Engineer: The target is a DeoR family transcriptional regulator from Bacillaceae, with this sequence: MLNAERHFIILQVLKEKETATVHELSEATGASVSTIRRDLVQLEEENQLKRIHGGASLFRSKGTEPSLGEKSTQNMSEKEKIASYAAELVKDGDCIFLDPGTTTQKMAPFLQHKQVIVVTNGYQVIESLLAEGITTYVIGGKFKSRTGAMTGVKALESIETYRFDKCFIGINGIHESLGYTTADPDEAIIKQAAIKLSRDAYILADYSKIGEAAFSKVADIEACTIITNEHPETNYDQVSKHTTVEVVKI

The starting minibinder is: MPDYPAFSKAEQKEEYRRHLREARLAVQNGASGDRDYDIIRHLLALMPLLTRAERIALLAQARREAQ

Analyst: All structures here, and all gains, losses or ties in binding, are computed rather than measured.

Engineer: The first trial is Asp36Ile, in the binder's second helix. How does it fare?

Analyst: It ranks far higher than the start and becomes the current lead. Both side chains lie against target Phe143, but a hydrophobic isoleucine probably suits that aromatic ring much better than a carboxylate, which is costly to shield from water. Binder Tyr37 also gains contact with target Val138, and binder Ile40 with target Tyr123, while binder Ser32 leaves target Lys142.

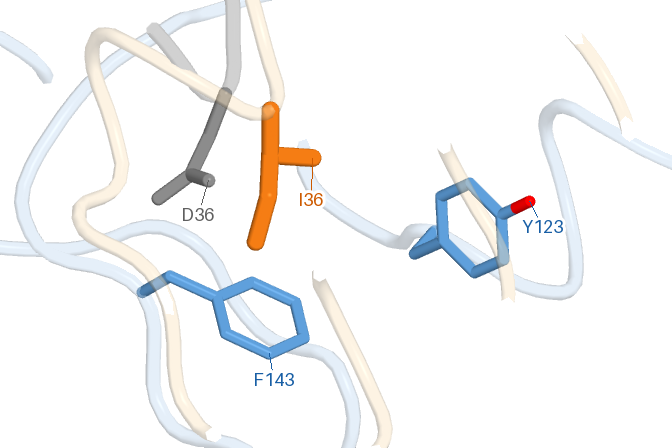
Asp36Ile is shown with the old side chain in gray, the new one in orange, and target Tyr123 and Phe143 in blue. In every panel, a dashed line is a polar contact in that particular model; the text follows the consensus of the predictions, so the two can differ.

Engineer: What about Leu43Ala, further along that helix?

Analyst: The modelled interface deteriorates sharply, so leucine stays. It rests against target Leu130, which alanine hardly reaches. The binder also shifts, its Tyr37 losing target Gly140 and its Ile40 losing target Tyr123. This suggests that the leucine pairing helps seat the whole helix.

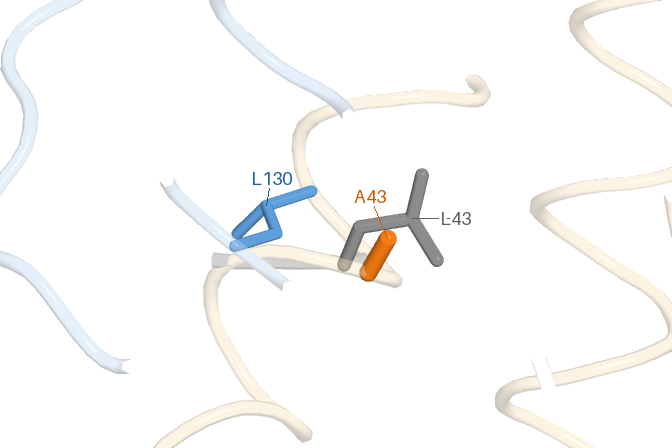
Leu43Ala is shown beside target Leu130.

Engineer: How does Ala23Phe do in the first helix?

Analyst: It scores below the current lead and is dropped. Alanine contacts target Tyr123, whereas phenylalanine also reaches target Ile126 and Glu127. The binder moves, however, so the ring may be too bulky to fit without disturbing the surrounding interface.

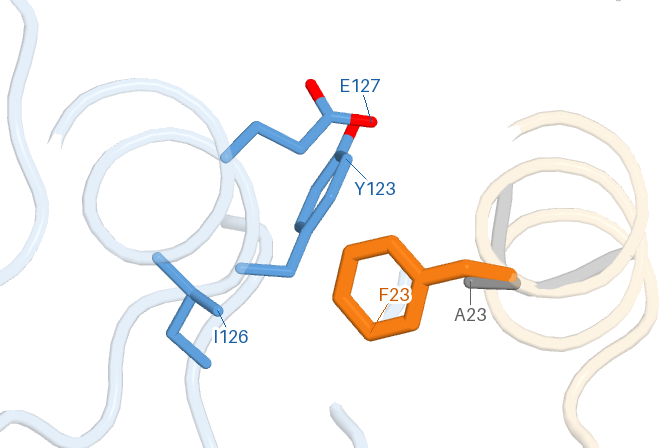
Ala23Phe appears with target Tyr123, Ile126 and Glu127, the old binder overlaid on the new pose.

Engineer: And Met47Gln, in the second helix?

Analyst: It ranks about level, and methionine is retained. Packing against target Leu130 and Gly133 gives way to a hydrogen bond with the Leu130 backbone. Other contacts come and go: binder Ile56 meets target Glu132, for example, while binder Arg55 loses its bond to target Leu130. The gains and losses may simply cancel.

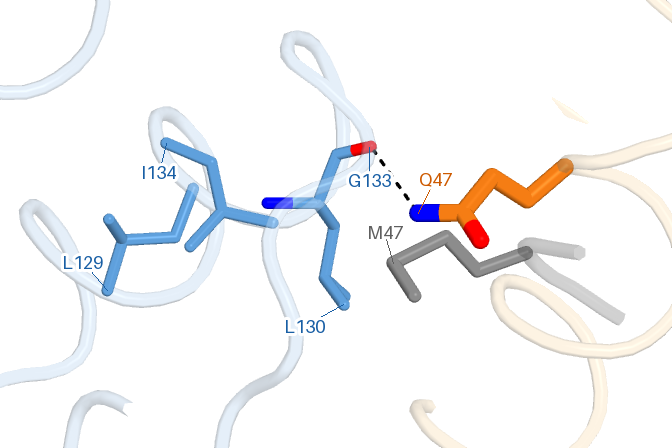
Met47Gln is drawn among target Leu129, Leu130, Gly133 and Ile134.

Engineer: What happens with Leu59Gln, in the third helix?

Analyst: This replacement is predicted to boost binding and is carried forward. Leucine lies against target Glu127, while glutamine hydrogen-bonds to the backbone of target Glu127 and Ala131 and packs against Ala131. The binder repositions, and its Arg63 loses a salt bridge to target Glu127. Engaging Ala131, near the end of that target helix, plausibly helps outweigh the loss.

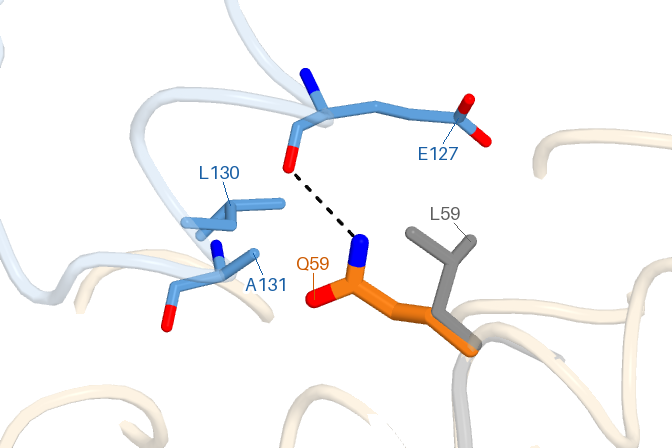
Leu59Gln appears with target Glu127, Leu130 and Ala131, the old binder overlaid on the new pose.

Engineer: What does Arg55Leu do, one turn earlier?

Analyst: It ranks far lower and is set aside. Arginine hydrogen-bonds to the backbone of target Leu130 and Ala131 and rests against Ala131. With leucine, the binder cannot be placed reliably, so there are no new contacts to interpret. A leucine side chain cannot donate hydrogen bonds, which may remove an important anchor.

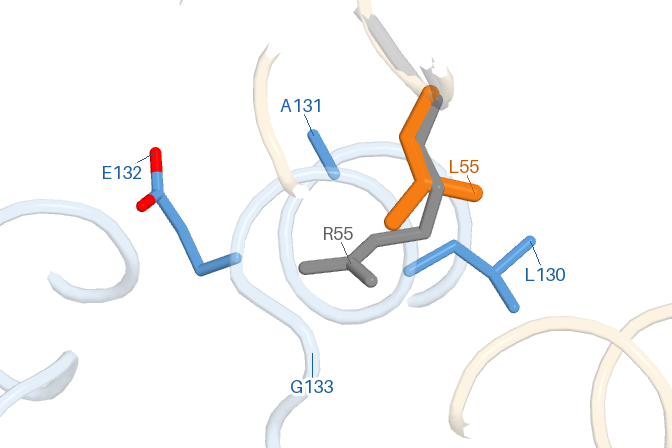
Arg55Leu is superimposed on the earlier design's pose, with target Leu130, Ala131, Glu132 and Gly133.

Engineer: How about Arg64Met, near the binder's C-terminus?

Analyst: Predicted binding is essentially unchanged, so arginine remains. It has no consistent partner on the target, whereas methionine touches target Glu5 and Phe8. Those residues lie outside the main site, and reaching them seems to add little.

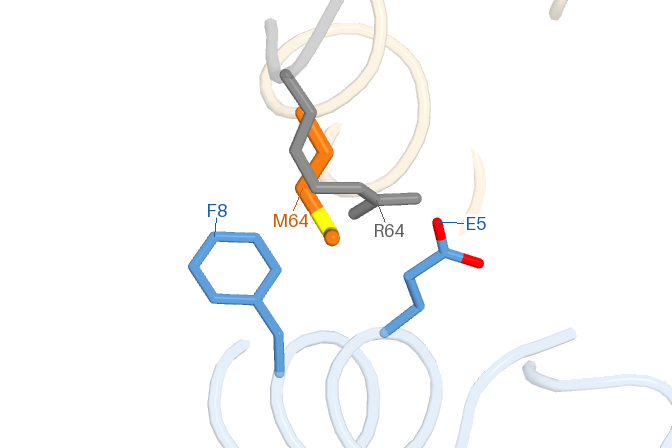
Arg64Met is shown with target Glu5 and Phe8.

Engineer: And Ala60Gly, also in the third helix?

Analyst: It ties with the current lead, more or less, and is not kept. Neither residue holds a lasting contact with the target. Glycine generally destabilizes helices, but no clear penalty appears here.

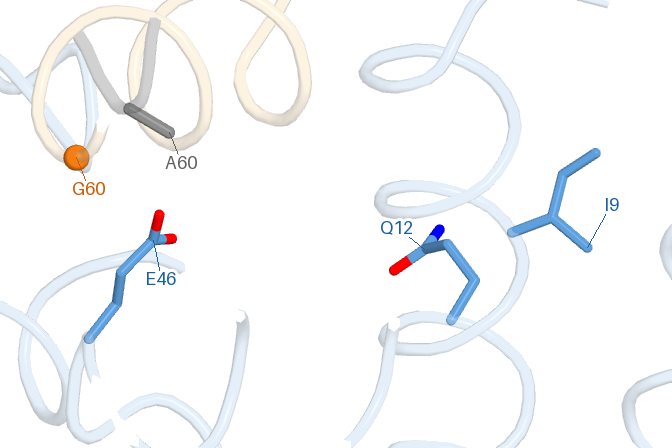
Ala60Gly is drawn with target Ile9, Gln12 and Glu46.

Engineer: Back in the first helix, how does Ala23Val compare?

Analyst: It scores about the same, leaving alanine in place. Valine sits against target Tyr123 just as alanine does. Taken with the phenylalanine result, this suggests room for a modest side chain, with no reward for extra bulk.

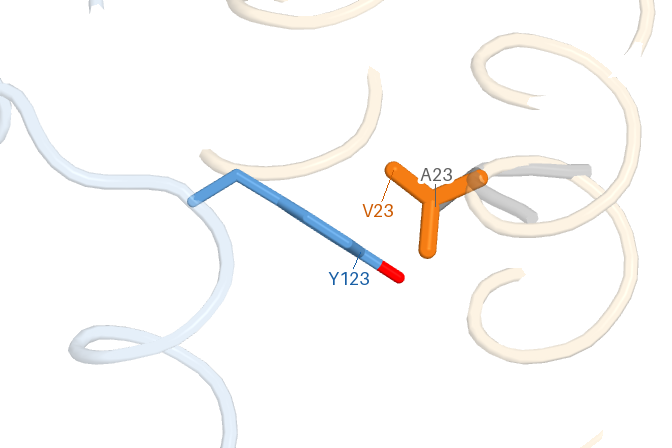
Ala23Val is shown beside target Tyr123.

Engineer: What comes of Arg41Gln, in the second helix?

Analyst: The modelled interface improves, making this variant the current lead. Arginine has no persistent target contact, and glutamine only grazes target Val138, so the contacts do not explain the gain. Removing a positive charge near a hydrophobic patch might help, but that is conjecture.

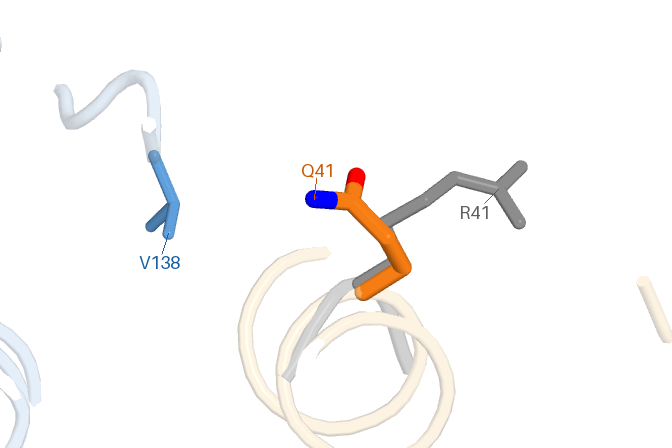
Arg41Gln is shown with target Val138.

Engineer: How does Met47Lys turn out?

Analyst: It is predicted to diminish binding, so methionine stays. Lysine preserves the packing against target Leu130 and Gly133 and adds a hydrogen bond to the backbone of target Ile134. Binder Arg52 gains a bond to target Gln112, while binder Arg55 stops packing against target Ala131. Since neutral glutamine is tolerated here, the likelier problem is a charge beside the target's leucine, rather than polarity itself.

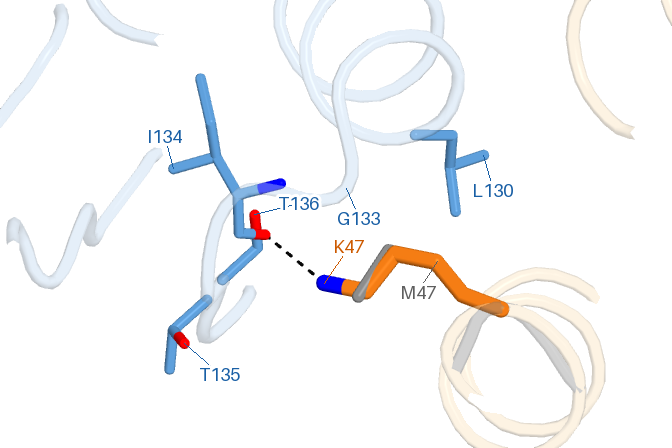
Met47Lys appears with target Leu130, Gly133, Ile134, Thr135 and Thr136, the old binder overlaid on the new pose.

Engineer: What about Phe7Met, in the binder's opening loop?

Analyst: The ranking hardly moves, and phenylalanine is retained. Neither side chain engages the target consistently. Binder Arg55 again loses its packing against target Ala131, this time without evident cost.

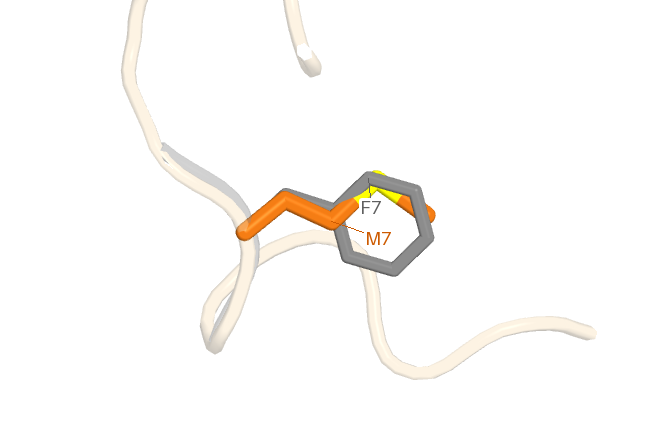
Phe7Met is shown with the old binder overlaid on the new pose and no target residue near enough to draw.

Engineer: And Tyr16Gln, in the first helix?

Analyst: That scores far below the current lead and is rejected. Tyrosine only brushes target Leu130, and glutamine makes no stable contact, so direct contacts hardly account for such a drop. Elsewhere, binder Tyr37 loses target Ile139, and binder Gln59 loses its backbone bond to target Ala131. The ring may support the arrangement of the binder's own helices.

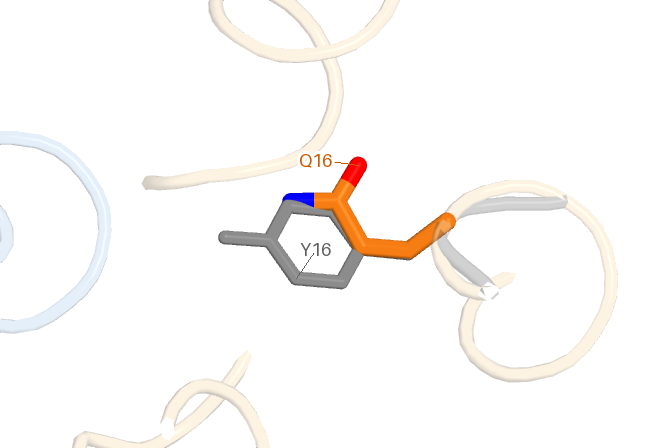
Tyr16Gln is shown with the old binder overlaid on the new pose and no target residue within drawing range.

Engineer: What is the result for Arg55Phe?

Analyst: It ranks much lower, so arginine stays. As with leucine, no dependable binding position emerges. Neither an aliphatic nor an aromatic replacement stands in for arginine, supporting the inference that its hydrogen bonds to the backbone of target Leu130 and Ala131 matter more than its packing.

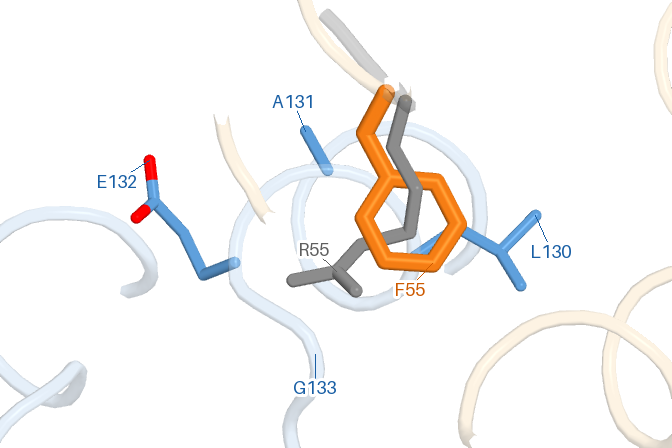
Arg55Phe is superimposed on the earlier design's pose, with target Leu130, Ala131, Glu132 and Gly133.

Engineer: How does Ala31Gly fare, in the loop after the first helix?

Analyst: The modelled interface holds about steady, and the replacement is not adopted. Both residues merely skim target Phe143. Binder Arg63 regains its salt bridge with target Glu127, without a clear benefit.

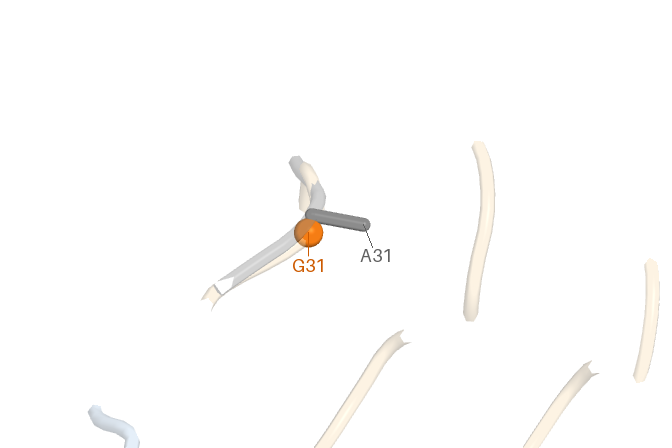
Ala31Gly is shown with no target residue close enough to include.

Engineer: What about Leu20Phe, in the first helix?

Analyst: It ranks higher and becomes the current lead. Leucine has no regular target contact, while the larger ring reaches target Glu127, whose side-chain carbons offer a packing surface despite its charged tip. Binder Ile36 gains target Tyr123, and binder Arg63 recovers its salt bridge, although binder Tyr37 and Ile40 lose target Ile139 and Val138, respectively. Filling a gap at the interface is a plausible reason for the gain.

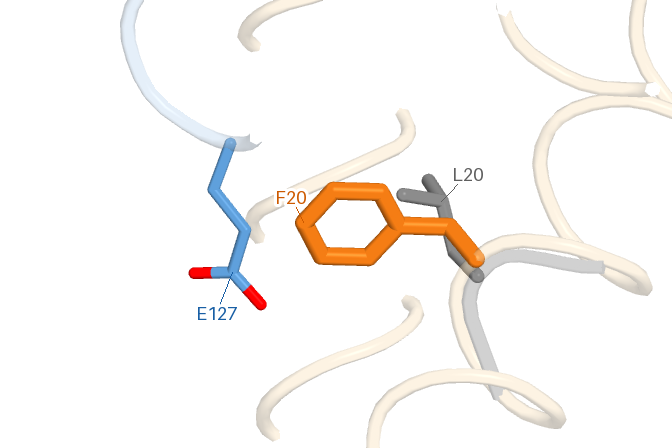
Leu20Phe is shown beside target Glu127.

Engineer: And Gln59Met, in the third helix?

Analyst: It scores roughly level, so glutamine remains. Methionine gives up the backbone hydrogen bonds but lies against target Glu127 and Ala131, while binder Arg55 loses its packing on the latter. Those bonds therefore seem dispensable. What glutamine and methionine share, and the original leucine lacks, is contact with target Ala131, which may be the better explanation for the earlier gain.

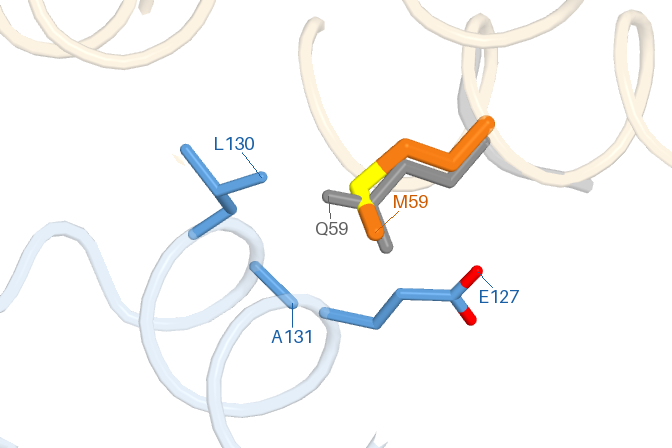
Gln59Met is drawn with target Glu127, Leu130 and Ala131.

Engineer: Which design ranks highest overall?

Analyst: The one carrying Leu20Phe+Asp36Ile+Arg41Gln+Leu59Gln. It ranks far above the start, and its interface is predicted with confidence. Its sequence is: MPDYPAFSKAEQKEEYRRHFREARLAVQNGASGDRIYDIIQHLLALMPLLTRAERIALQAQARREAQ

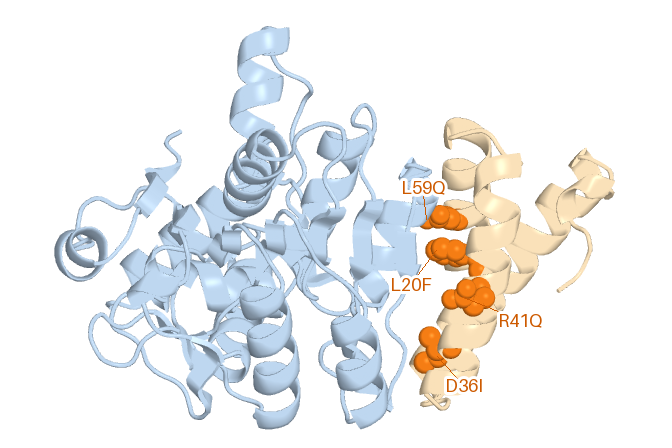
The whole final complex is shown with the target in pale blue, the binder in pale orange, and side chains that differ from the start as orange spheres.

Engineer: So what does this target want from a binder?

Analyst: The predictions favor a hydrophobic face on the binder's second helix. Binder Ile36 covers target Tyr123, Phe143 and Met150, binder Tyr37 meets target Val138 and Gly140, and binder Ile40 meets target Tyr123 and Ile126. Binder Leu43, Leu44 and Met47 gather around target Leu130. On the first helix, the preference is for an aromatic ring at position 20 and a small side chain at 23, which joins binder Val27 against target Tyr123.

Around that core, they favor arginine at binder position 55 to bond with the target backbone, a long unbranched side chain such as glutamine or methionine at 59 to reach target Ala131, and glutamine over arginine at 41. Modelled salt bridges join binder Arg24 and Arg63 to target Glu127, binder Arg52 to target Glu132, and binder Asp34 to target Lys154, though no trial replaces those residues.

The predictions argue against aspartate at binder position 36, lysine at 47, a bulky ring at 23, trimming 43 to alanine, and hydrophobic replacements at 55. They also favor keeping binder Tyr16, which appears to matter greatly despite scarcely touching the target.